# A helical minibinder for an AMP-dependent synthetase/ligase domain

The starting design is a 64-residue minibinder that lays two helices against an AMP-dependent synthetase/ligase domain-containing protein from Pentapetalae. All structures are predicted, and every outcome is computed from them rather than measured.

Target: MILSGENVEPSVIEEAAMRSSLIQQIVVIGQDQRRLGAIIVPNREEVSLEAKKLMSSSSSIQETEAVKKILREELRKWTWDCSFQVNGPVLVVEEAFTVDNGLMTPTMKVKRDQVSSLYRHQIEELYK

Starting design: SRASRRRRLREQIAAIIRYYGERMQRYARRLPGDPAALRRQVKILVRKMLRFIRAALRAYRRSQ

Co-folded model of the target and the binder:
Amino acid sequence: MILSGENVEPSVIEEAAMRSSLIQQIVVIGQDQRRLGAIIVPNREEVSLEAKKLMSSSSSIQETEAVKKILREELRKWTWDCSFQVNGPVLVVEEAFTVDNGLMTPTMKVKRDQVSSLYRHQIEELYK
Amino acid sequence: SRASRRRRLREQIAAIIRYYGERMQRYARRLPGDPAALRRQVKILVRKMLRFIRAALRAYRRSQ
């Protein structure tokens, strides 16, 4: 993956992020962009519990905003020592990447190009 | 065929277990001085593994 002319290995960031109990799957995006982004499949049950706590302490935050905020903090927590940081957009998706839906190989590798193609419009909107 | 679908399910479950087993082994090698942290990470990996196994079983049942 190329970021601002530098070669980035997204799997290093993805493996670090997957230490989080809140992140079921992650795909790092940002080919030819200035900042790395991510597509995240959350562990919805655990993230919802954390979102309720945040919403209780802030009267104006909607669940969607709380979820994004929680996942950004989780990314920072687990990837702070990586050579490249995910400082760009985060797209939260609810459908897991599986062999059945064609987004993951039987060896448990997420098909980055297929996932990026599926969400291309949303990714383009986020990087505007 | 049903036999072919059953074989593919078994292979998928074995691959899921192998994948998460290898990750657990990596953590065991990297955290020798903190057994509580290792136990927490192993619990997380087991939960994630079970989610994928359940998903594979659901897909198999739908194909029946």

On the binder's first helix, Ile16 and Tyr19 rest against target Met108, while Tyr27 and Arg30 lie by target Arg19. On the second, Lys48 hydrogen-bonds to the target backbone at Met18, Ser20 and Ile23, and Phe52 covers target Gln25, Met104 and Met108. Each mutant is built on and compared with the template, the best design so far.

## The target helix and loop from Glu15 to Ser21

The first mutant changes isoleucine 16 to phenylalanine, isoleucine 44 to threonine and arginine 47 to serine. The isoleucines touch target Met108 and Ser21, respectively, and the arginine forms a salt bridge with target Glu46. It comes out far behind in the prediction. No reliable pose emerges, so contacts cannot show which substitution is responsible.

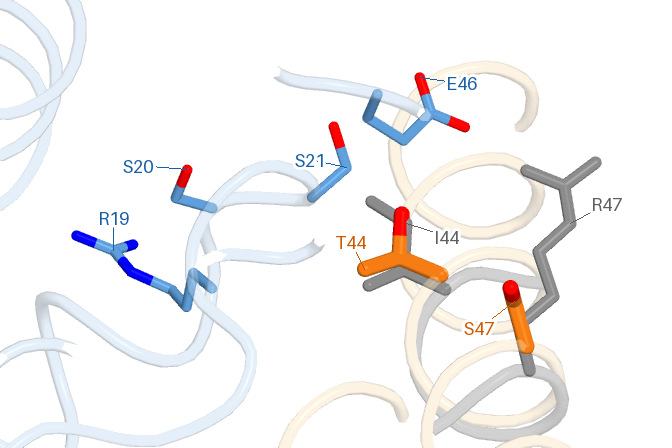
Isoleucine 44 to threonine and arginine 47 to serine near target Ser21 and Glu46, with old side chains gray, new ones orange and target residues blue. Throughout, dashed lines are the polar contacts of just the one model drawn; the text counts only contacts that most of the models share.

Arginine 23 to methionine replaces a residue that grazes target Glu15 and Met18. This mutant comes out ahead and becomes the template. Methionine touches the same pair just as lightly, but binder Arg26 now packs against target Glu15, and binder Tyr27 and Lys48 gain hydrogen bonds. Removing a charge from an arginine-rich face may let these neighbors settle.

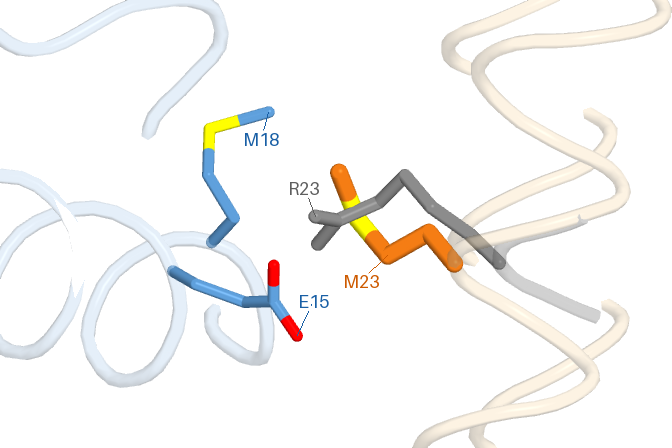
Arginine 23 to methionine beside target Glu15 and Met18.

The next mutant changes arginine 26 to threonine, arginine 30 to valine and leucine 31 to phenylalanine. Both arginines form salt bridges with target Glu15, and the leucine brushes target Arg19. The prediction puts it behind. Both bridges disappear, along with binder Tyr27's hydrogen bonds to the target backbone, suggesting that charge pairing helps hold this end of the helix.

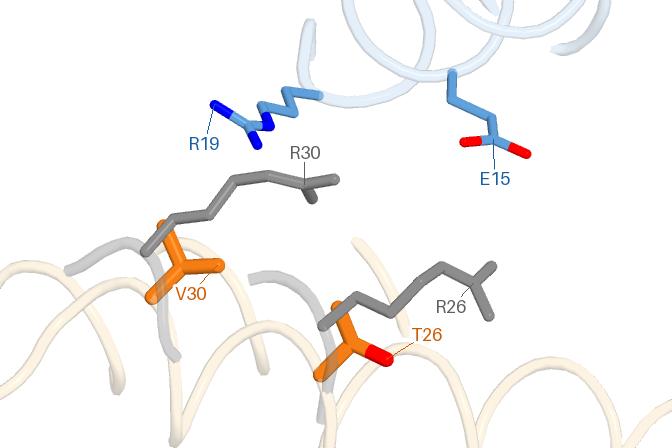
Arginine 26 to threonine and arginine 30 to valine near target Glu15 and Arg19.

## Around target Gln24, Met108 and Arg19

Alanine 15 to phenylalanine, leucine 31 to glutamate and arginine 51 to glutamate come together. On the target, the alanine skims Pro106 and Met108, the leucine skims Arg19, and the arginine lies against Gln24 and hydrogen-bonds to Asn43. The mutant falls far behind. Phenylalanine reaches target Thr107, but binder Glu51 loses the hydrogen bond. Repulsion from nearby target Glu45 may contribute, although no substitution is isolated.

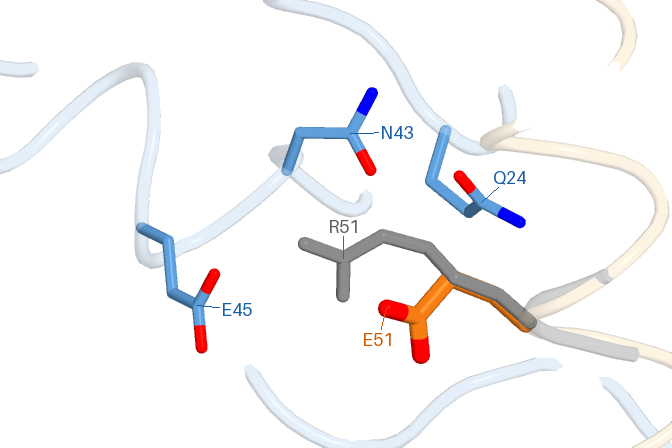
Arginine 51 to glutamate near target Gln24, Asn43 and Glu45.

Tyrosine 19 to isoleucine and lysine 48 to tryptophan alter, respectively, a contact with target Met108 and the hydrogen bonds to the target backbone at Met18, Ser20 and Ile23. The pair comes out far behind, with no dependable placement. A bulky indole probably cannot replace an ammonium group seated among backbone carbonyls, though isoleucine may share the cost.

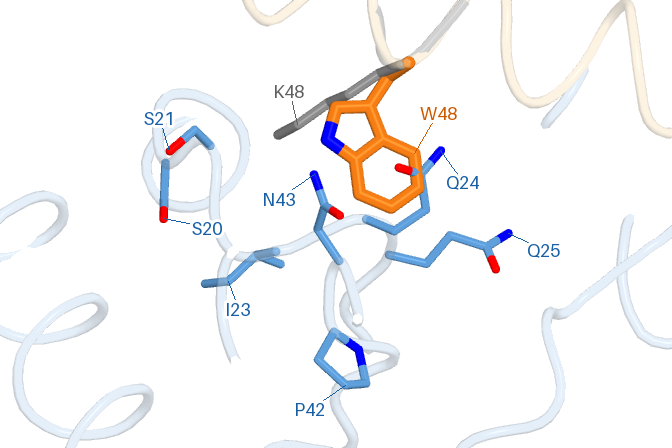
Lysine 48 to tryptophan, laid onto the template's pose, near target Ser20, Ile23 and Gln24.

Tyrosine 27 to tryptophan exchanges a ring that touches target Glu15 and Arg19 and hydrogen-bonds to their backbone. The prediction is about level, and tyrosine stays. Tryptophan loses those bonds but extends its packing to target Ala16, which may compensate.

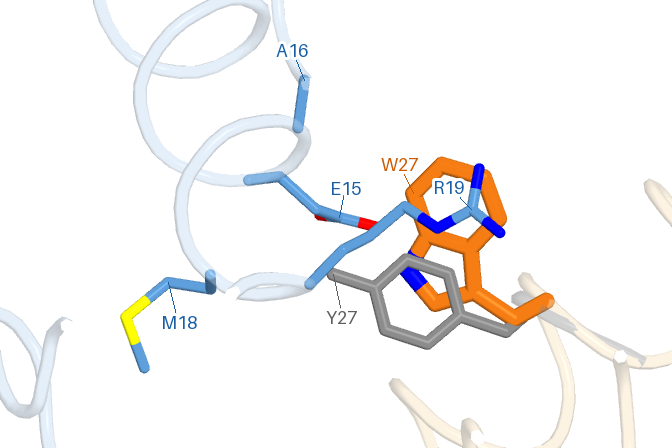
Tyrosine 27 to tryptophan beside target Glu15, Ala16 and Arg19.

Tyrosine 19 to histidine changes a ring resting on target Met108. This mutant comes out neither ahead nor behind and is not retained. Histidine keeps the contact, so a smaller ring appears sufficient.

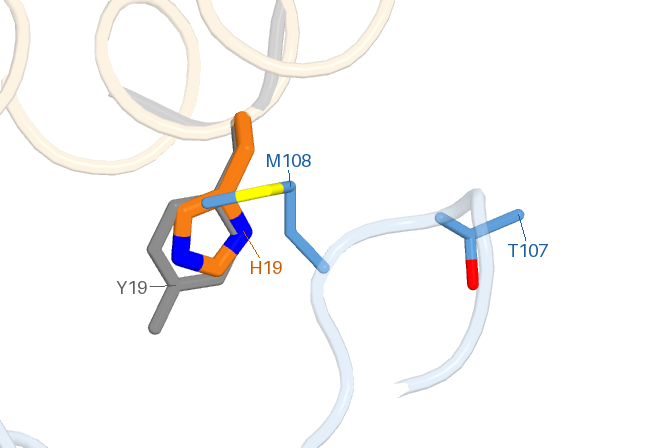
Tyrosine 19 to histidine beside target Thr107 and Met108.

Another mutant combines isoleucine 16 to glutamate, tyrosine 20 to glutamine and lysine 48 to arginine. The isoleucine leans on target Met108, the tyrosine grazes target Met18, Gln24 and Met108, and the lysine bonds to the target backbone. It lands far behind in the prediction, and its pose is uncertain. Plausible causes include a charge beside nonpolar methionine and a flat guanidinium group fitting poorly in the lysine's site.

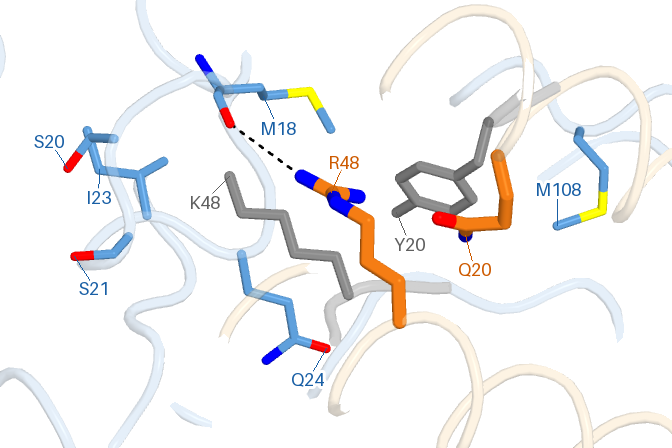
Lysine 48 to arginine and tyrosine 20 to glutamine near target Met18, Ser20, Ile23 and Met108.

## The target strand at Gln24 and Gln25

Arginine 51 to lysine replaces a side chain that touches target Gln24 and hydrogen-bonds to target Asn43. The result is roughly a tie, leaving the template unchanged. Lysine keeps the hydrogen bond and adds a salt bridge to target Glu45, perhaps too exposed to water to matter much.

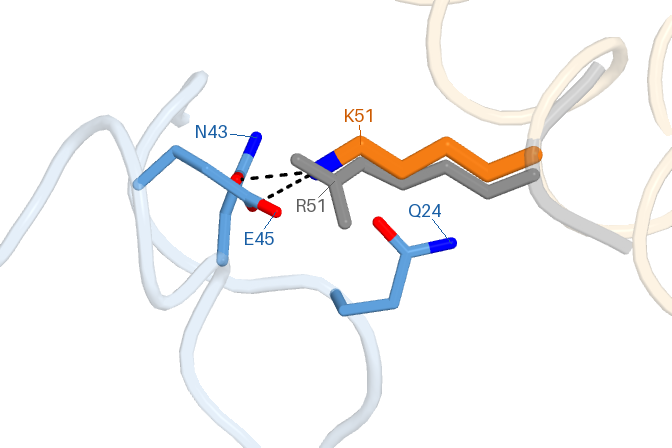
Arginine 51 to lysine near target Gln24, Asn43 and Glu45.

Alanine 15 to valine accompanies tyrosine 27 to glutamine and phenylalanine 52 to isoleucine. On the target, the alanine skims Pro106 and Met108, the tyrosine holds Glu15 and Arg19, and the phenylalanine covers Gln24, Gln25 and Met108. This combination comes out behind. Valine reaches target Thr107 and glutamine still touches target Arg19, but isoleucine only grazes the ring's former partners. Its short, branched shape may fit poorly, though its effect is not isolated.

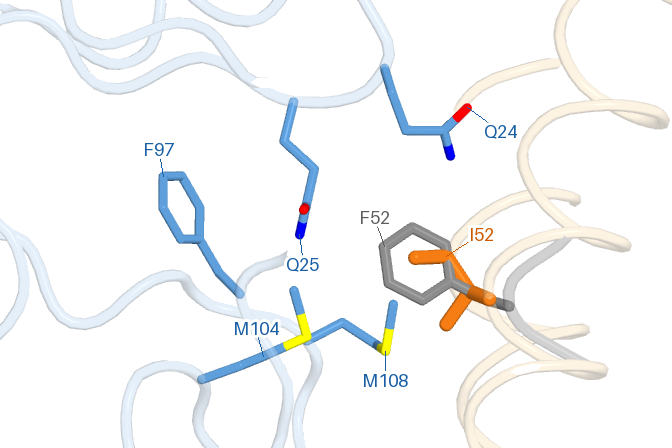
Phenylalanine 52 to isoleucine near target Gln24, Gln25 and Met108.

Tyrosine 19 to histidine returns with arginine 51 to threonine and phenylalanine 52 to methionine. Between them, the old residues contact target Gln24, Gln25, Asn43 and Met108. The prediction places this mutant ahead, and all three substitutions enter the template. Histidine stays on target Met108 and threonine on target Gln24, while methionine spreads light contacts to target Phe97 and Met104. Binder Ala59 now meets target Asp100. Since histidine alone changes little, the gain probably involves the second-helix substitutions.

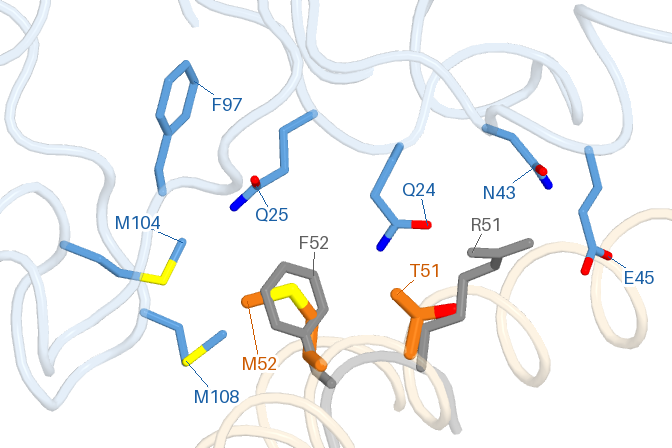
Phenylalanine 52 to methionine and arginine 51 to threonine near target Gln24, Gln25, Phe97 and Met104.

## The flanks at target Asp100 and Arg19

Histidine 19 to asparagine, lysine 48 to arginine and alanine 59 to aspartate affect contacts with the target's Met108, backbone around Ser20, and Asp100, respectively. The mutant comes out far behind and cannot be placed reliably. Losing the lysine is again a likely cause, and aspartate may also repel target Asp100.

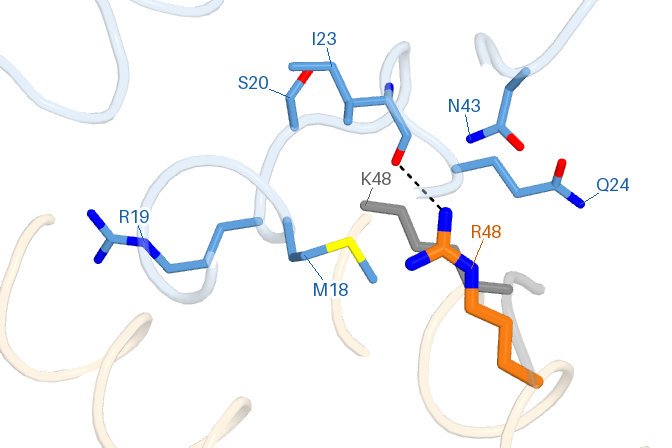
Lysine 48 to arginine near target Met18, Ser20, Ile23 and Gln24.

Arginine 58 to alanine shortens a residue with no lasting target contact. The prediction hardly moves, and the template stands. Alanine also stays clear of the target, consistent with a peripheral position, although binder Lys48 and Met52 gain some packing.

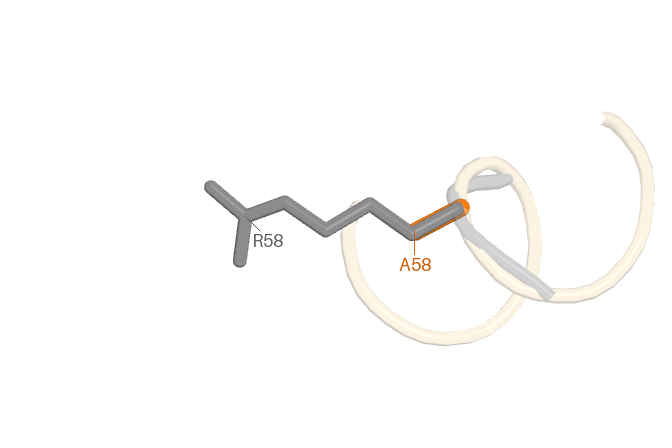
Arginine 58 to alanine, with no target residue close enough to draw.

Histidine 19 to tyrosine joins methionine 23 to glutamine and glutamine 41 to valine. On the target, the histidine touches Met108, the methionine brushes Glu15 and Met18, and the original glutamine hydrogen-bonds to Arg19's backbone and side chain. This mutant drops far behind. Tyrosine keeps its contact, but binder Gln23 and Val41 make none consistently, and packing on target Glu15 recedes. Because the two rings performed alike earlier, the other substitutions are the likelier causes.

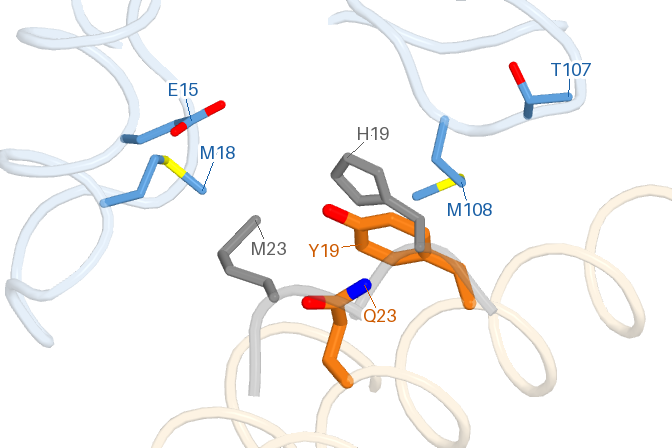
Histidine 19 to tyrosine and methionine 23 to glutamine near target Glu15, Met18 and Met108.

Arginine 47 to leucine and alanine 59 to asparagine replace a now faint contact with target Glu46 and a packing contact with target Asp100. The pair comes out about even and is not carried forward. Asparagine adds a hydrogen bond to target Asp100 while leucine loses touch; these effects may be small or may cancel.

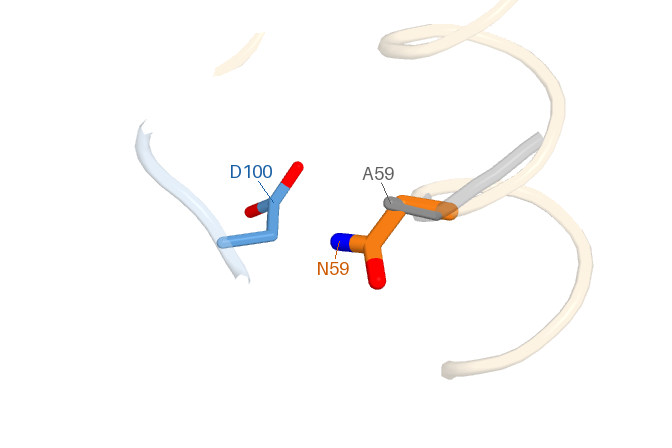
Alanine 59 to asparagine beside target Asp100.

Glutamine 12 to asparagine is paired with tyrosine 27 to glutamine. The old glutamine rests on target Val99, and the tyrosine bonds to the backbone of target Glu15 and Arg19. This mutant comes out ahead in the prediction and becomes the template. Asparagine still touches target Val99, and the new glutamine touches target Arg19 without the backbone bonds. Binder Ala15 and Met23 now pack against target Met108 and Met18, respectively. The first helix may sit more snugly, but neither substitution can be credited alone.

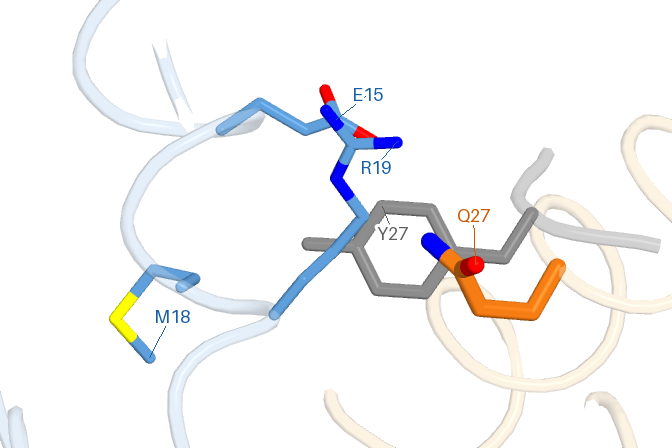
Tyrosine 27 to glutamine near target Glu15, Met18 and Arg19.

## The whole interface

This last template is the best design overall, far ahead of the start in the prediction and with a confidently modelled interface. It carries Asn12, His19, Met23, Gln27, Thr51 and Met52.

Final design: SRASRRRRLRENIAAIIRHYGEMMQRQARRLPGDPAALRRQVKILVRKMLTMIRAALRAYRRSQ

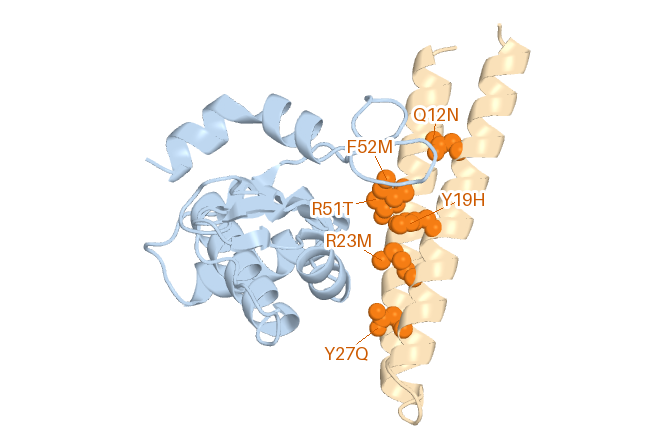
The final complex, with the target pale blue, the binder pale orange and side chains that differ from the start as orange spheres.

The predictions favor a binder with Lys48 bonding to the target backbone at Met18, Ser20 and Ile23. Every mutant replacing it, even with arginine, falls far behind, although each carries other substitutions. Favored designs also keep binder Gln41 as a hydrogen-bond partner for target Arg19, binder Arg26 opposite target Glu15, and nonpolar Ile16 with a ring at binder position 19 against target Met108. Methionine is preferred to arginine at binder position 23.

Flexible Met52 and small Thr51 suit the binder's second helix in combination, while binder positions 27, 47 and 58 tolerate quite different side chains. Combined substitutions suggest avoiding acidic residues at binder positions 16, 51 and 59, isoleucine at 52, and the joint loss of the arginines facing target Glu15.